Engineer: A tryptophan sits on a short helical stretch of the site, among methionines and other nonpolar residues. The target is a DUF1428 domain-containing protein from Palleronia, possibly just one domain of it.

Target sequence: MPHIWTYLAAVPRSRRSGFAEAAKEAARQFYDAGALTVHDAWELDEPSGGLTSFPTAVHKAEDEGVVFGYVIWPDAETAEACMASMGNDPKWACIPFLENDGRKLLWGRFEPLA

Starting minibinder: DESMDELFYKFLAKMTLFRFKELLKKYPGTEKLKKFSEKLRDTLKYYYEQAIERGYKSAAELAKEVYNFVKNN

Modelled complex:
């Protein structure tokens, strides 16, 4: 059964290009670890107003944009092996949301509905 | 063993420690380092609080250990 990791982060617009470059390197490392699909995306348009939104969830400041990313794993075993190694291997320090204020980052795991 | 979610919090703390050690080497005794230290400690306190709330005792202890290391250097 596939497993999905996802994150949402607020990232300063001045760091967009550097974030994208680090995300490409991190993606290569996820693929080497057996990931099926890796994407990182910068928000297009964002709606204003409302009590709940992607910007409010990550405490976005005016000079930031919202980044959404995900990794699709073929199974739980492959995902677990990667996570178990990440805390012990400094090659994973390239993951770009590590530079974020912890309040500006959400991370979660999902299983497919379809 | 530890859940994947607890391991993620340990990853955050361990990589924060790695990043701090690199900054300490590059900018010892600078105002830049002091400002980063304050930001990192605030983030580590947040990780600690989140780990406690979720019952991730091992991750909470690591975040506290890293917080103290950053504070003392």
């Amino acid at each position: 059964m596939p497993h999905i990791w996802t994150y949402l982060a607020a990232v300063p617009r001045s760091r967009r290009s550097g974030f994208a470059e680090a995300a490409k390197e991190a993606a290569r490392q996820f693929y080497d670890a057996g990931a099926l699909t890796v994407h990182d995306a910068w928000e297009l348009d964002e709606p204003s107003g409302g009590l709940t939104s992607f910007p409010t969830a990550v405490h976005k400041a005016e000079d930031e944009g919202v980044v959404f990313g995900y990794v699709i794993w073929p199974d739980a075993e492959t995902a677990e092996a990667c996570m178990a190694s990440m805390g012990n291997d400094p090659k994973w320090a390239c993951i770009p949301f590590l530079e974020n204020d912890g309040r500006k980052l959400l991370w979660g795991r999902f299983e497919p509905l379809a | 063993d530890e859940s994947m979610d607890e391991l993620f919090y340990k990853f955050l703390a361990k990589m924060t420690l790695f990043r701090f050690k690199e900054l300490l080497k590059k900018y010892p005794g600078t105002e830049k380092l002091k400002k980063f230290s304050e930001k990192l400690r605030d983030t580590l306190k947040y990780y600690y609080e989140q780990a406690i709330e979720r019952g991730y005792k091992s991750a909470a202890e690591l975040a506290k250990e890293v917080y103290n290391f950053v504070k003392n250097n």

How do they meet?

Analyst: Every structure and binding effect here is computed, and none is measured. The binder's first helix runs past the target's M83, W92 and L98, while its second meets the loop around R103.

Engineer: What happens with M15L and F18M in the binder?

Analyst: M15 rests against the target's W92, A93 and L98, and F18 against P90 and A93. The variant scores below its parent, the starting design. L15 touches A93 and I95, and M18 only A93. Lost nonpolar contact may explain it, though either substitution could be responsible.

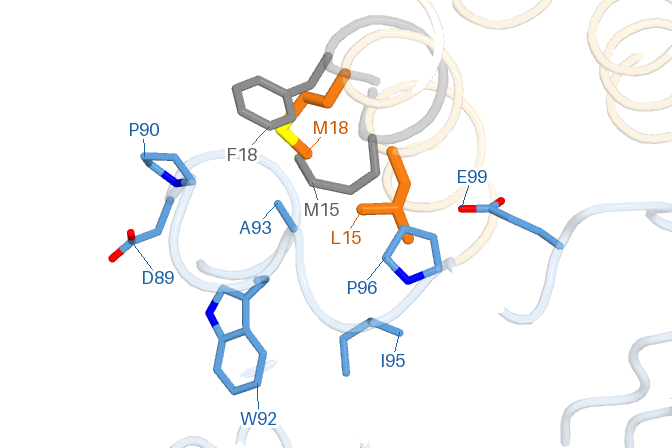
M15L and F18M near P90, W92 and A93, with old side chains gray, new ones orange and target residues blue. Throughout, dashed lines are the polar contacts of just the one model drawn; a bond that most other predictions lack is treated as absent in the text.

Engineer: And R19E with Y46W?

Analyst: R19 forms a salt bridge with the target's E99, touches L98 and hydrogen-bonds to the A93 backbone. Y46 lies against G102 and R103. By the model, this variant is far less likely to bind, and it has no reliable placement. Glutamate could repel E99, and tryptophan may be too bulky for the loop.

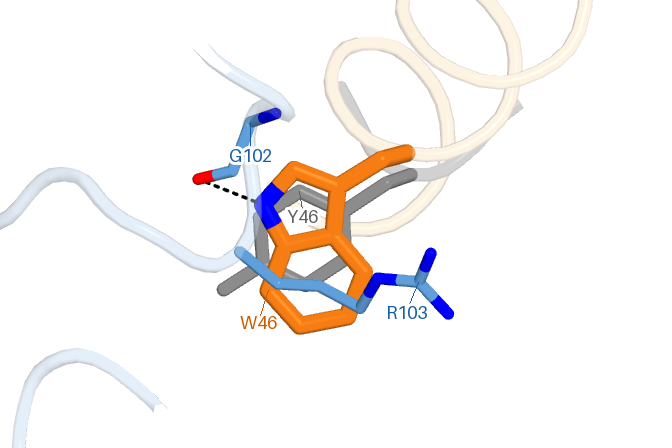
Y46W beside the target's G102 and R103.

Engineer: What about F8M and K14F?

Analyst: F8 sits among the target's M83, F97 and W107, while K14 touches G87 and hydrogen-bonds to N88. The pair scores far below the parent, with no dependable binding geometry. Losing a ring from that nonpolar cluster is a plausible cause, but so is losing the polar lysine.

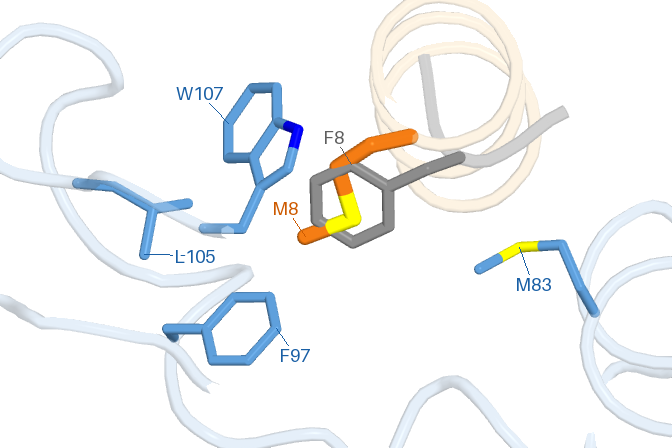
F8M among the target's M83, F97, L105 and W107.

Engineer: How do L12S and Y46D fare?

Analyst: L12 grazes the target's F97 and L98, and Y46 covers G102 and R103. Binding is far less likely, by the model, which cannot settle on a pose. Both substitutions trade a large side chain for a small polar one, perhaps giving up too much buried surface.

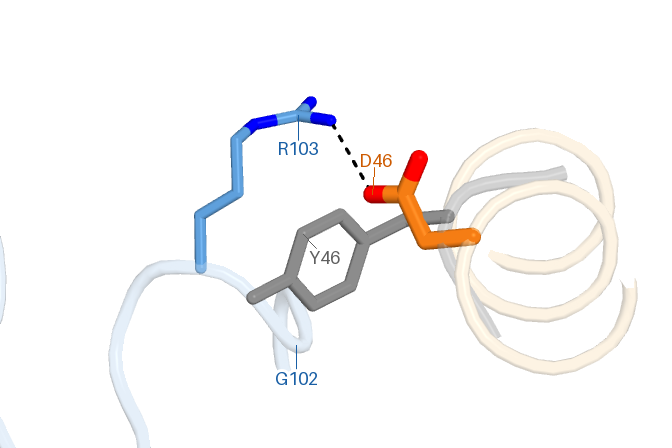
Y46D next to the target's G102 and R103.

Engineer: Suppose the changes are smaller, D5E and F8Y?

Analyst: D5 pairs with the target's R109, and F8 contacts M83, F97 and W107. This variant falls far below the parent, and its placement is uncertain. The tyrosine hydroxyl may suit nonpolar surroundings poorly, although the longer acid could also contribute.

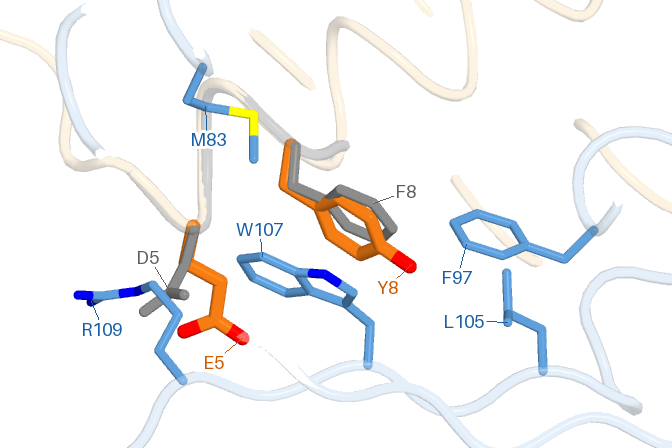
F8Y and D5E, overlaid on the parent's pose, near the target's M83, F97, W107 and R109.

Engineer: What do L12V and R19G do?

Analyst: L12 brushes the target's F97 and L98, while R19 reaches A93, L98 and E99. They score far below the parent, with no trustworthy pose. Glycine cannot make the salt bridge, and both new residues favor helices less than the old ones, which may compound the loss.

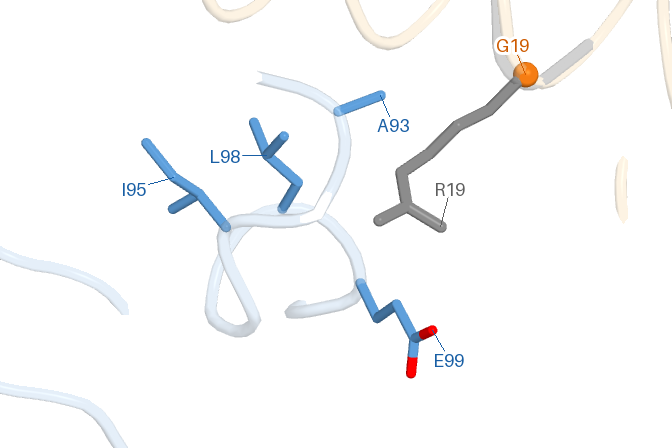
R19G, overlaid on the parent's pose, near the target's A93, L98 and E99.

Engineer: And D5K with L7A?

Analyst: D5 bridges to the target's R109, and L7 leans on M83. The model makes this variant far less likely to bind. K5 only skims W107, and A7 hardly reaches M83. Charge reversal and thinner packing probably weaken this end of the interface.

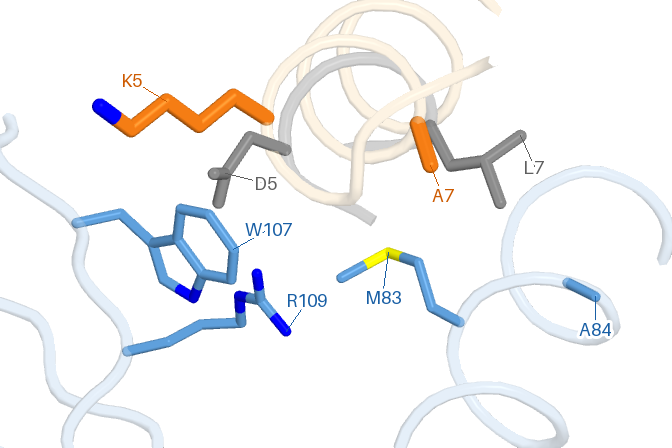
L7A and D5K near the target's M83, W107 and R109.

Engineer: What comes of M4D and Y46K?

Analyst: M4 nestles among the target's W5, A79, E80, M83 and R109, and Y46 meets G102 and R103. The result scores far below the parent and lacks a convincing pose. Each substitution could put like charges together, aspartate by E80 and lysine by R103.

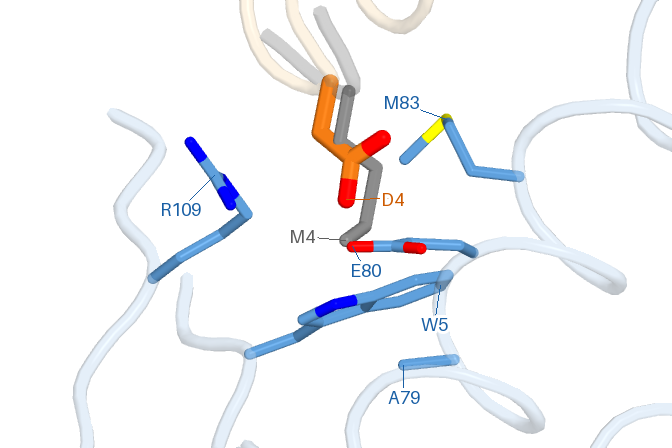
M4D among the target's W5, A79, E80, M83 and R109.

Engineer: What if M4D comes with T43L instead?

Analyst: M4 has those same neighbors, and T43 lightly touches the target's D101 and G102. This scores below the parent. D4 loses W5 and A79 and sits near the negative E80, a likely penalty, while L43 only grazes the loop. The milder drop suggests that Y46K adds harm in the previous variant.

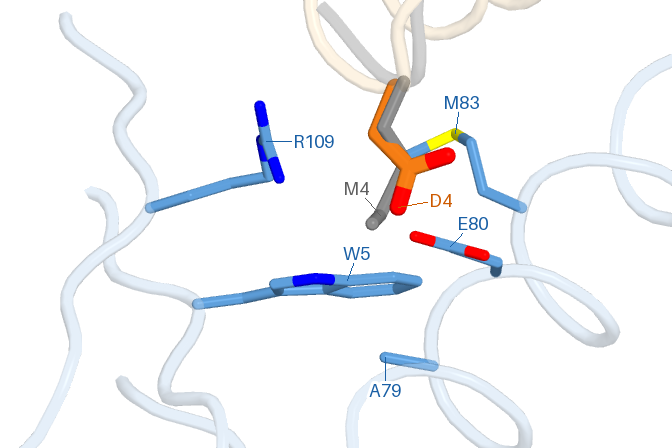
M4D beside the target's W5, A79, E80, M83 and R109.

Engineer: How about F18L and E22R?

Analyst: F18 contacts the target's P90 and A93, while E22 has no lasting contact. The variant is more likely to bind, by the model, and becomes the parent. L18 keeps P90, and R22 brushes P90 and A93. These contacts don't explain the gain or show which substitution supplies it.

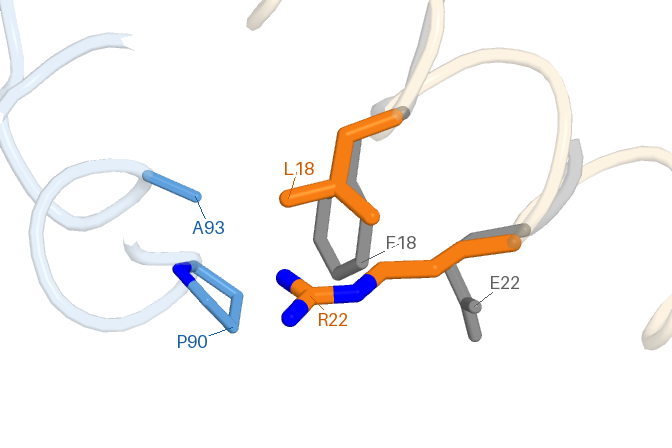
F18L and E22R by the target's P90 and A93.

Engineer: From there, L18I and T43N?

Analyst: L18 rests on the target's P90, and T43 skims N100, D101 and G102. The pair scores above the parent, so both carry forward. I18 shifts to A93, and N43 hydrogen-bonds to the backbone at N100 and G102. The binder's M15 gains contact with P90 and W92, and R19 regains its E99 salt bridge. An amide suits exposed loop backbone, but the benefit may be shared.

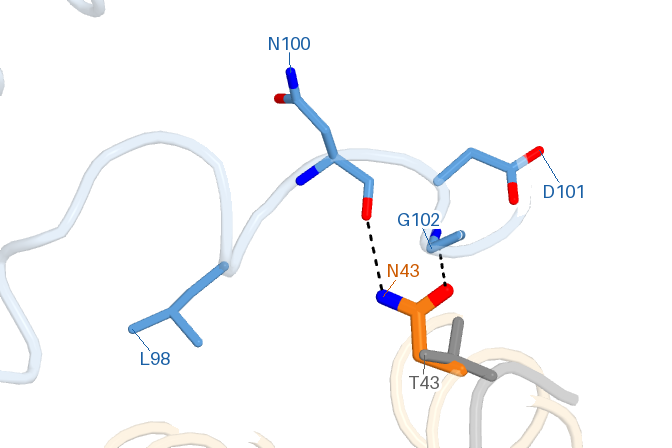
T43N alongside the target's N100, D101 and G102.

Engineer: What about M15Q and R54K?

Analyst: M15 now touches the target's P90, W92, A93 and L98, while R54 makes no stable contact. This version is less likely to bind, by the model. Q15 hydrogen-bonds to the backbone of M86, G87, D89 and A93, but those bonds may not repay the cost of pulling an amide out of water.

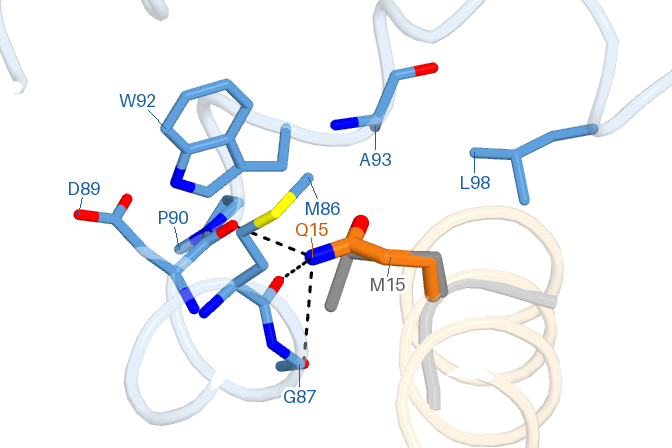
M15Q amid the target's M86, G87, D89, W92 and A93.

Engineer: And Y46F with I52V?

Analyst: Y46 lies on the target's G102 and R103, and I52 has no regular partner there. The variant scores about level with the parent, which stays. F46 keeps both contacts, suggesting that the hydroxyl is dispensable.

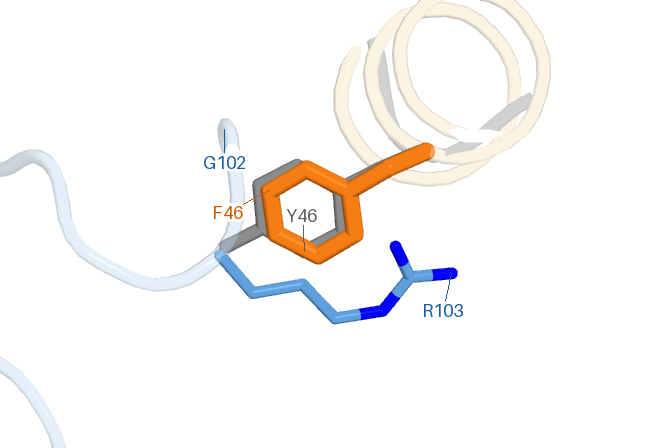
Y46F against the target's G102 and R103.

Engineer: What if I52V accompanies M15Q?

Analyst: M15 sits against the target's P90, W92, A93 and L98, with I52 off the interface. The combination scores below the parent. Q15 makes the same backbone bonds as before. Since I52V appears harmless alongside Y46F, glutamine is the likely liability.

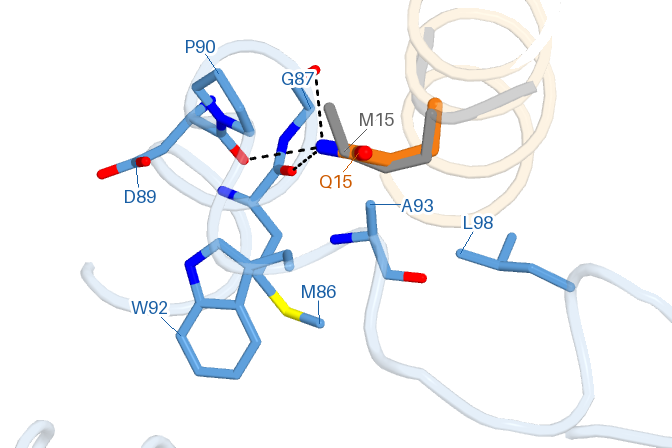
M15Q near the target's M86, G87, D89, W92 and A93.

Engineer: How do M4A and F11Y compare?

Analyst: M4 spans the target's W5, A79, E80, M83 and R109, and F11 contacts M86, I95 and L98. By the model, binding is about as likely as before, and the parent stays. A4 keeps only R109, while Y11 touches M86, W92 and L98 and hydrogen-bonds to the W92 backbone. A gain may offset a loss, or both substitutions may be neutral.

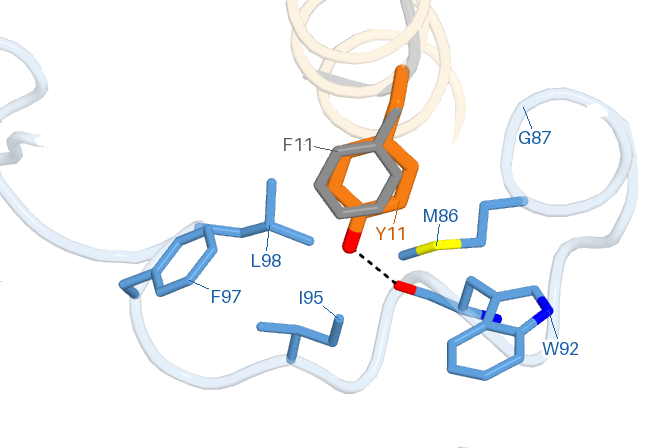
F11Y among the target's M86, W92, I95 and L98.

Engineer: And R19S with K39Q?

Analyst: R19 touches the target's L98 and pairs with E99, whose backbone takes a hydrogen bond from K39. This variant scores far below the parent. S19 scarcely reaches A93 and E99, and Q39 lies against N100 and D101. Losing both positive charges and both links to E99 probably accounts for it.

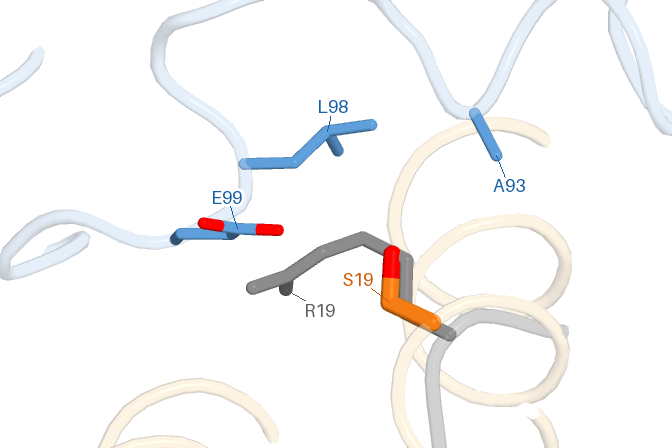
R19S near the target's A93, L98 and E99.

Engineer: Which design is best overall?

Analyst: The one carrying F18I, E22R and T43N. It scores far above the start, with a confidently predicted interface.

Final sequence: DESMDELFYKFLAKMTLIRFKRLLKKYPGTEKLKKFSEKLRDNLKYYYEQAIERGYKSAAELAKEVYNFVKNN

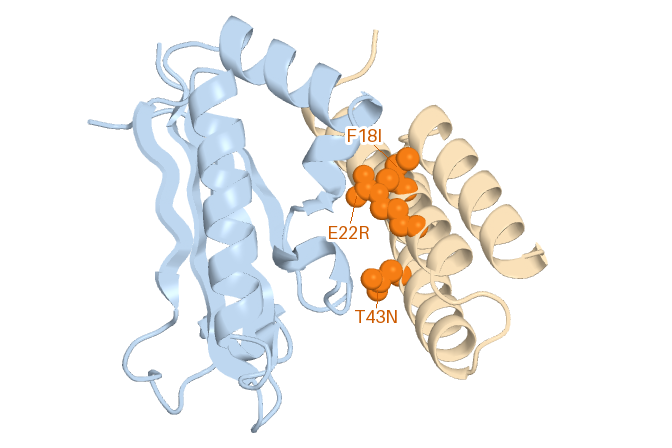
The final complex, with the target pale blue, the binder pale orange and side chains that differ from the start as orange spheres.

Engineer: So what does this target want from a binder?

Analyst: The predictions favor a nonpolar face on the first helix: phenylalanine at binder position 8 against M83, F97 and W107, an aromatic ring at 11, methionine at 15 by W92 and L98, and isoleucine at 18, with arginine just beyond at 22. Around it, they favor an acid at 5 for R109 and arginine at 19 for E99. On the second helix, they favor lysine at 39, asparagine at 43 for the loop backbone, and tyrosine or phenylalanine at 46.

They disfavor aspartate at 4, glutamine or leucine at 15, replacing F8 or R19, and tryptophan or a charge at 46. Because substitutions come in pairs, each single-position preference remains an inference.